Editing a minibinder against a VapC family toxin

The target is a type II toxin-antitoxin system VapC family toxin from Oscillatoriales.

Target sequence: MQALLDTNAFLFWTTNDLKLSSAARNLISNRQNEIFFSIVSAWEIVIKAQISKLSLPDSPEIYIPSRVSYYGFTPLEITMKDVLQIWHLETHHNDPFDRLLIAQAIVNNLPIITADSKFYLYDVTVIW

Starting binder sequence: MHPKIRRLLESVRTARALGGRVTDDQVDAAGAIADHLRDEGEPEAAKEALRVHRELEEEVRARQ

A model of the two together, with the target as the first chain:
Amino acid sequence: MQALLDTNAFLFWTTNDLKLSSAARNLISNRQNEIFFSIVSAWEIVIKAQISKLSLPDSPEIYIPSRVSYYGFTPLEITMKDVLQIWHLETHHNDPFDRLLIAQAIVNNLPIITADSKFYLYDVTVIW
Amino acid sequence: MHPKIRRLLESVRTARALGGRVTDDQVDAAGAIADHLRDEGEPEAAKEALRVHRELEEEVRARQ
């Protein structure tokens, strides 16, 4: 099964946070599944760490690549098609990171792993 | 059935297949879908989403 992590799901998994649902944990822990990590989430983490809204045990330039590699997550690049898909999204979020993640999920036909109930308002399959 | 409601129920079914249960976030999602459908002028679909909301909420409450 293939799925896209949202930013918080990545952080909950890599910090072993109990907020991660049982379904999400079972999906991510099964190495036969292909779990995507978006460059959008990397960007959000860097910004939040720079403005002290996120505390990590290492700098983002160490934390992100090491965890992506260790857990075997597949990096997902941002494409022009992903960006242009945002134009077609209904307006349920103001957060540009979430909107681009949703666009990537649509373009790539990926379910998204997120606790955010507003993601259910878009044409994406949510796992939580 | 409205596509947003169908997709929510698919997400619930997928979570169960993965060994999970209905979550509070899915209950909240049903409410958010109902609010959105009401705002879009689809009151019959909004009523359906509210019915789903109550059913999911009862499931969460029953296991507590």

All structures and binding outcomes described here are computed predictions, not measurements.

Prediction places the S11I+A15P mutant far below its parent, the starting binder. In the parent's first helix, S11 rests against target Y120 and hydrogen bonds to the backbone of target V126, while A15 grazes target A23 and W128. The mutant cannot be placed reliably on the target. Isoleucine has no hydroxyl to offer and proline tends to disrupt a helix, so either edit could be responsible.

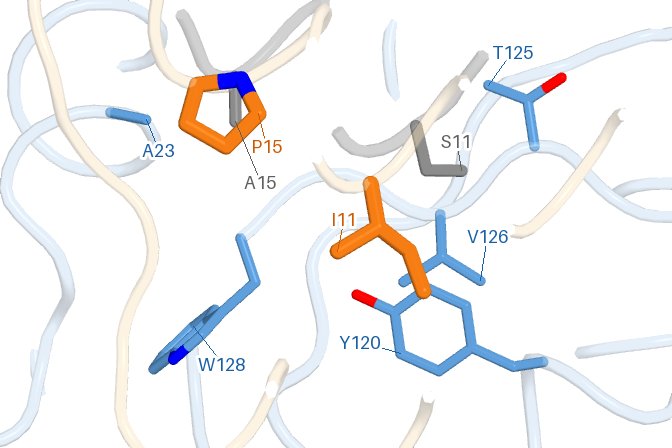
S11I+A15P near target A23, Y120, V126 and W128, with old side chains in gray, new ones in orange and target residues in blue. These views use one predicted model apiece and draw its polar contacts as dashes; the text goes by what most predictions agree on, which may be fewer bonds.

The L8F+H36V mutant is predicted to bind more tightly than the parent. F8, like the leucine before it, lies against target Y120, perhaps with a better fit between two rings. On the second helix, V36 keeps the histidine's contact with target H92. Nearby, binder R7 gains a hydrogen bond to target T125, and binder L18 reaches target I127. Neither edit can be credited alone, and both pass into the new parent.

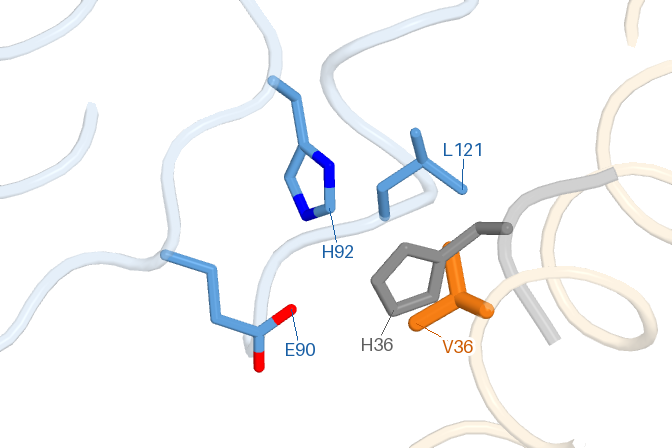
H36V near target E90, H92 and L121.

For L18M, the computed result is a loss of binding relative to the parent. Binder L18 nestles among target A23, L27 and I127, with a backbone hydrogen bond to target N26. Methionine preserves most of this but trades I127 for target M1. The branched leucine may fill this hydrophobic patch better than a flexible, unbranched chain.

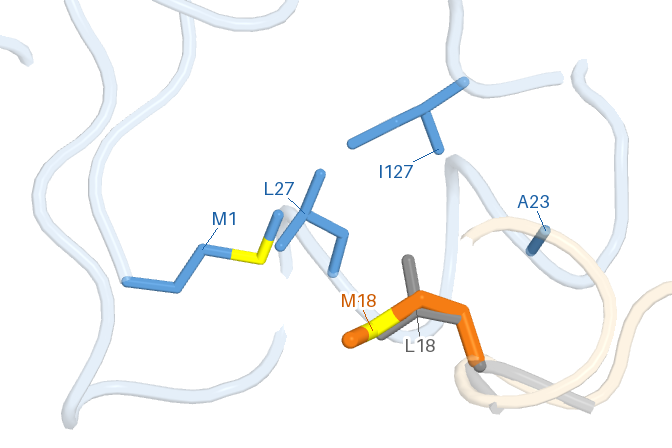
L18M near target M1, A23, L27 and I127.

Modelling puts L18F+E40M about level with the parent, which stays unchanged. F18 also gives up target I127, but spreads over target M1, A23, N26 and L27. M40 removes a negative charge close to target E90 and finds no lasting contact. The broad ring may compensate for losing I127, or relief of repulsion may offset a cost at position 18.

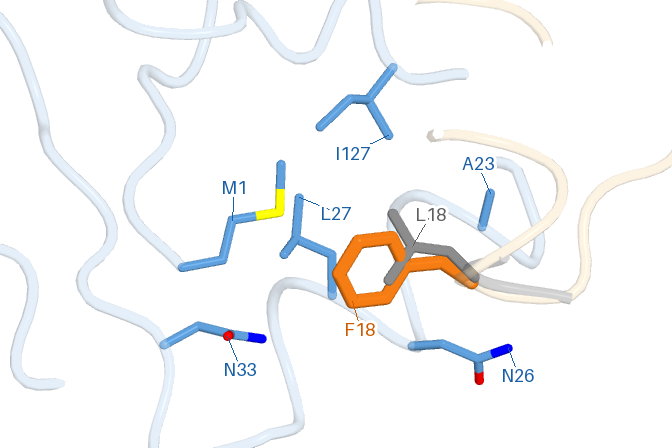
L18F near target M1, A23, N26, L27 and I127.

The Q26L mutant is expected to bind less tightly than the parent. Binder Q26, on the second helix, both touches target Y120 and hydrogen bonds to it. Leucine keeps only the nonpolar contact, which suggests that this tyrosine is better served by a polar partner here.

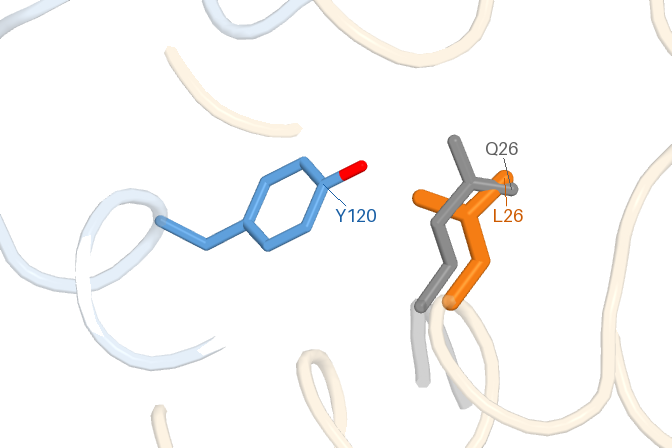
Q26L beside target Y120.

With R7E+S11Y, predicted binding falls far short of the parent's. Binder R7 lies along target D123, V124 and T125, forming a salt bridge with D123 and a hydrogen bond with T125. Glutamate would bring like charges together, while tyrosine would crowd the space where binder S11 meets the target backbone. Both explanations are tentative, since no dependable arrangement of the complex emerges.

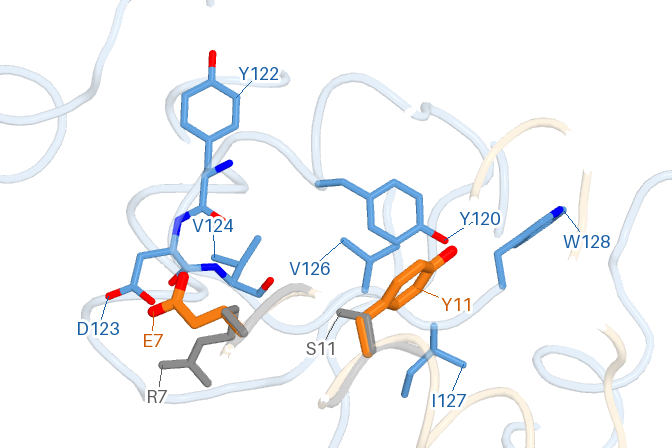
R7E+S11Y laid onto the parent's pose, near target Y120, D123, V124 and V126.

Prediction ranks A15I above the parent. Where alanine only brushes the target, isoleucine extends from the first helix to meet target I127 and W128. Covering these hydrophobic residues at the end of the target chain probably explains the gain, even though binder Q26 loses some packing against target Y120. A15I joins L8F+H36V in the parent.

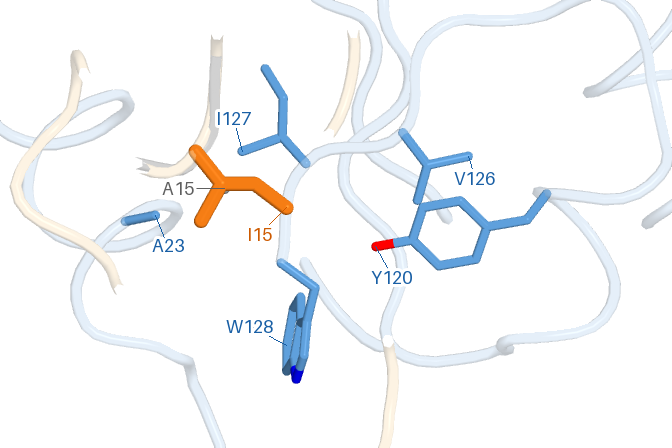
A15I near target A23, I127 and W128.

The I15L+G19S mutant is modelled as binding far less tightly than the parent. Leucine lacks isoleucine's hold on target I127 and W128, only skimming W128 and target A23. In the binder's loop, S19 makes as little contact as glycine did, and neighboring L18 loses its backbone hydrogen bond to target N26. Position 15 may need branching close to the backbone, the loop may need glycine's flexibility, or both.

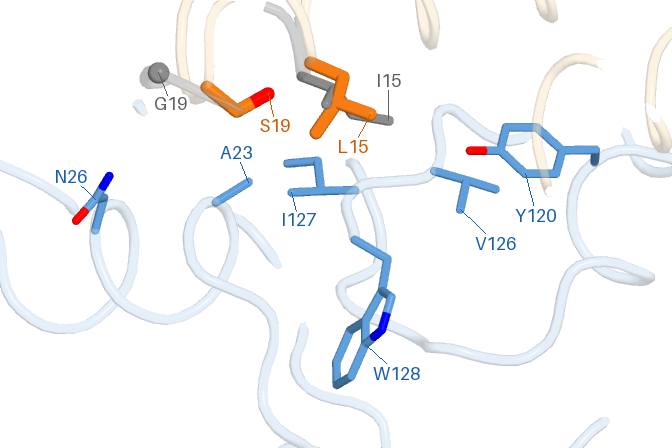
I15L+G19S near target A23, N26, I127 and W128.

For R7W, the computed result is approximate parity with the parent, and the edit is not kept. Tryptophan still covers target D123 and V124 but forfeits arginine's salt bridge to D123 and hydrogen bond to target T125. Those polar links appear dispensable, at least when a broad ring takes their place.

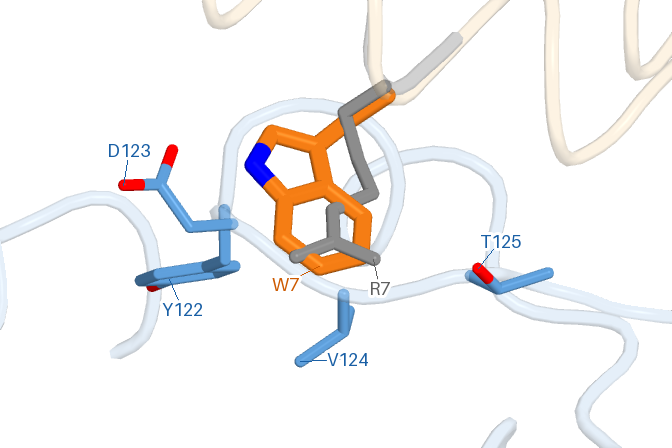
R7W near target D123, V124 and T125.

Modelling places S11M+D25F far below the parent. M11 touches target Y120, T125 and V126 but lacks serine's hydrogen bond to the V126 backbone. F25, on the second helix, leans on target W128, which aspartate scarcely reached. Binder R7 meanwhile loses much of its hold on target D123 through T125. The added hydrophobic contact may be poor compensation for a displaced first helix, though the two edits cannot be separated.

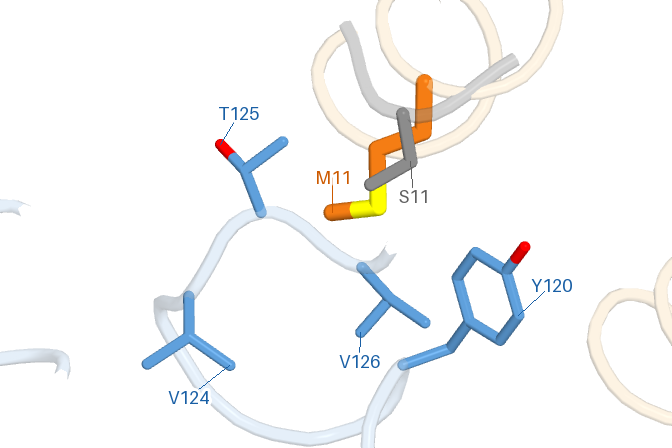
S11M near target Y120, T125 and V126.

The A32Q mutant is predicted to bind about as tightly as the parent, which is retained. Binder A32, on the second helix, makes only glancing contact with target L121, whereas glutamine hydrogen bonds to target S117. A bond at the edge of an interface may do little more than replace one with water.

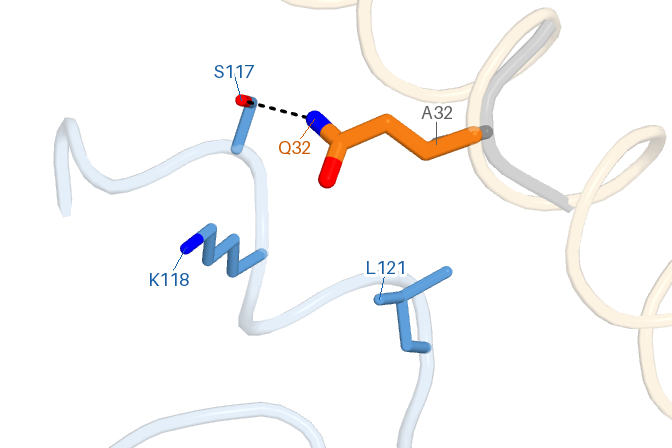
A32Q near target S117, K118 and L121.

With I15V, computed binding is also close to the parent's, so isoleucine stays. Valine is one carbon smaller yet still meets target I127 and W128, although binder V36 slips away from target H92 and L121. Valine and isoleucine both branch at the beta carbon, unlike alanine and leucine, supporting the idea that this shape suits position 15.

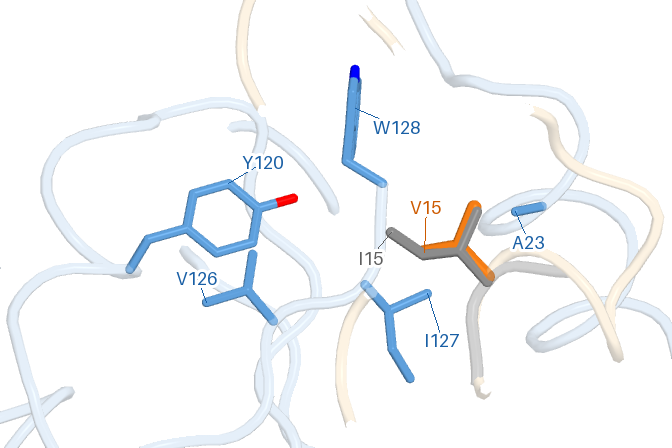
I15V near target A23, I127 and W128.

Prediction puts T14R+A29M far below the parent. R14 keeps threonine's contact with target I127 and adds target M1. On the second helix, M29 extends alanine's contact with target Y120 to target S117 and L121. Binder V36 loses target H92 and L121, but that also happens with I15V at no apparent cost. The contacts therefore do not explain the drop, though crowding by the longer side chains is possible.

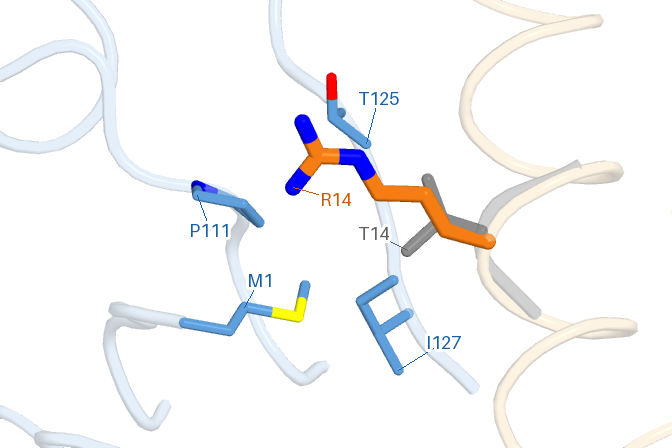
T14R near target M1, T125 and I127.

The K4H+E40F mutant is expected to bind less tightly than the parent. H4, near the start of the first helix, keeps lysine's hydrogen bond to the backbone of target L121 but loses its salt bridge with target E90. F40 replaces a like charge near E90 with a ring that touches it. The missing salt bridge is a plausible cause, although phenylalanine may also be a poor neighbor for an acid.

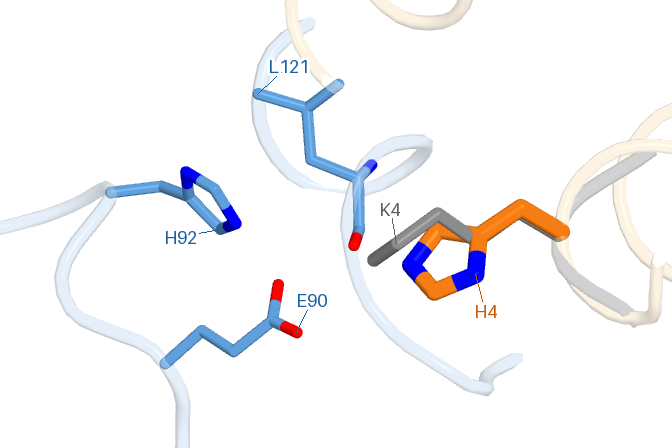
K4H near target E90, H92 and L121.

For S11A+Q26L, the computed result is a large loss relative to the parent. Both residues still touch target Y120, but A11 cannot hydrogen bond to the target V126 backbone, nor L26 to Y120. Binder R7 also loses its bond to target T125, and binder I15 its contact with target I127. Q26L alone cost less in an earlier parent, which points to an added penalty for removing the serine hydroxyl.

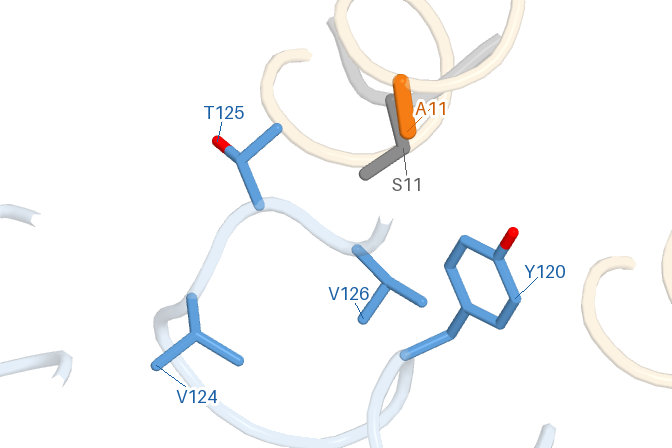
S11A near target Y120, T125 and V126.

Modelling ranks F8V+S11A far below the parent. V8 still reaches target Y120, though with a smaller side chain, and A11 again lacks the bond to target V126. Binder R7 shifts from target V124 and T125 toward the backbone of target Y122. F8V may contribute, but the recurring loss suggests that S11 holds the helix in register along the target.

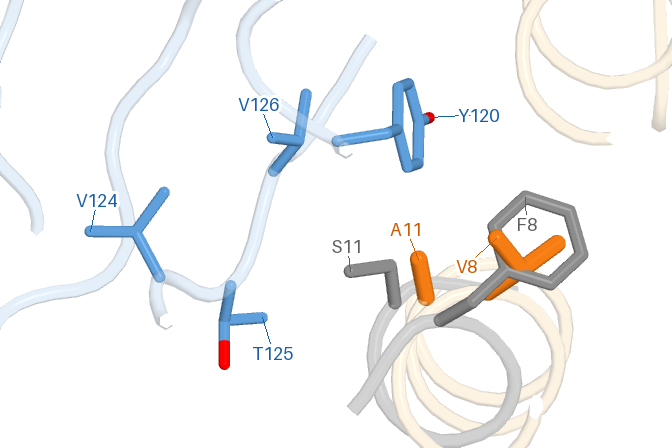
F8V+S11A near target Y120, V124, T125 and V126.

The R7E+L18V mutant is predicted to bind less tightly than the parent. E7 hydrogen bonds to target T125 but sets a negative charge beside target D123. V18 keeps target A23 and the backbone bond to target N26, while losing target M1, L27 and I127. Repulsion and an underfilled patch could both contribute. Since a complex still forms with E7, S11Y looks the likelier cause of the collapse seen with R7E+S11Y.

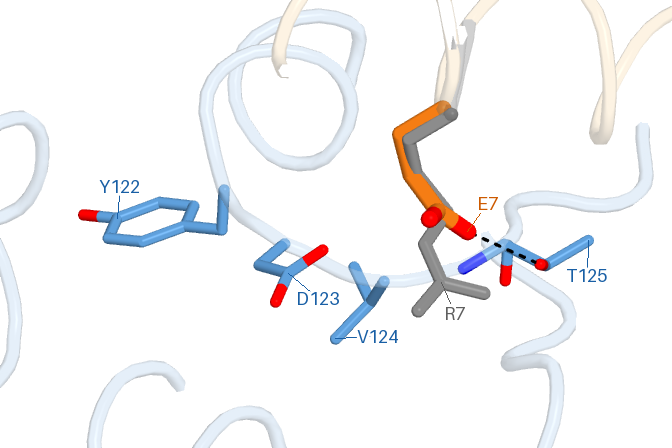
R7E near target D123, V124 and T125.

With F8D+G19L, predicted binding is far weaker than the parent's, and the mutant finds no trustworthy placement. Aspartate puts a charge where binder F8 lay against the ring of target Y120. Leucine adds bulk to the binder's loop, where G19 only brushed target S22 and N26. Either burying a charge or straining the loop could account for the result.

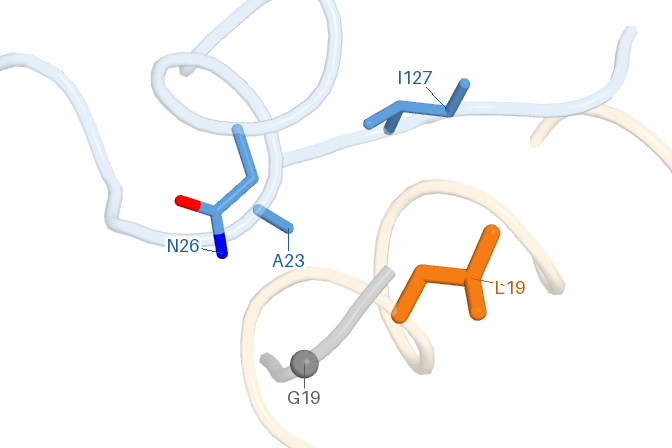
G19L laid onto the parent's pose, near target A23, N26 and I127.

Prediction places R7F+A32V about level with the parent, and neither edit is kept. Like tryptophan, F7 covers target D123 and V124 without arginine's polar bonds. V32 makes fuller contact with target L121 than alanine does. The result agrees with the single edits at these positions, which suggest that both tolerate some change.

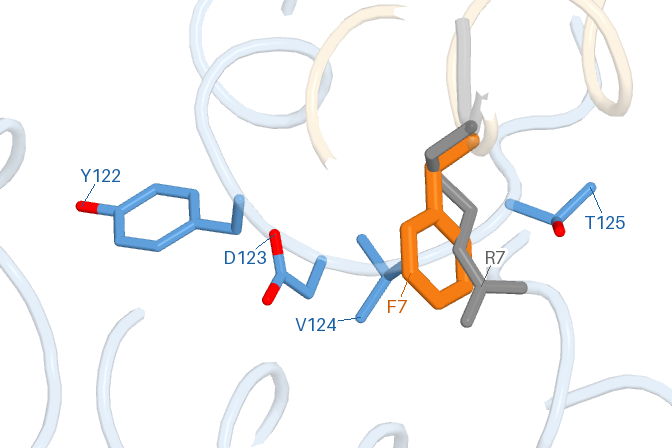
R7F near target D123, V124 and T125.

The best design overall is L8F+H36V+A15I. It is predicted to bind far better than the starting binder, and its interface is modelled with confidence.

Final binder sequence: MHPKIRRFLESVRTIRALGGRVTDDQVDAAGAIADVLRDEGEPEAAKEALRVHRELEEEVRARQ

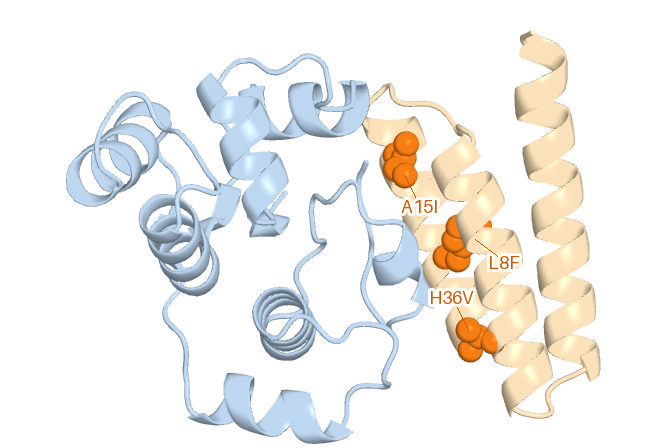
The final complex, with the target in pale blue, the binder in pale orange and side chains that differ from the start as orange spheres.

The predictions favor a binder whose first helix follows the end of the target chain, from Y120 to W128. They favor serine at binder position 11, bonded to the target V126 backbone: every mutant replacing it fares far worse, although each carries a second edit. Position 15 is best filled by isoleucine or valine against target I127 and W128, and position 18 by leucine, or possibly phenylalanine, against target A23 and L27. Target Y120 is well served by phenylalanine at binder position 8, which arrives together with valine at 36 near target H92, and by a hydrogen bond from glutamine at 26. Lysine at 4 suits target E90, position 7 accepts arginine or an aromatic ring, and the edits at 32 offer little gain.

On the evidence of paired edits, the predictions discourage acids at binder positions 7 and 8, proline at 15, replacement of G19, and long side chains at 14 and 29 together. Throughout, they favor a close fit and well-placed polar groups over simply adding contacts.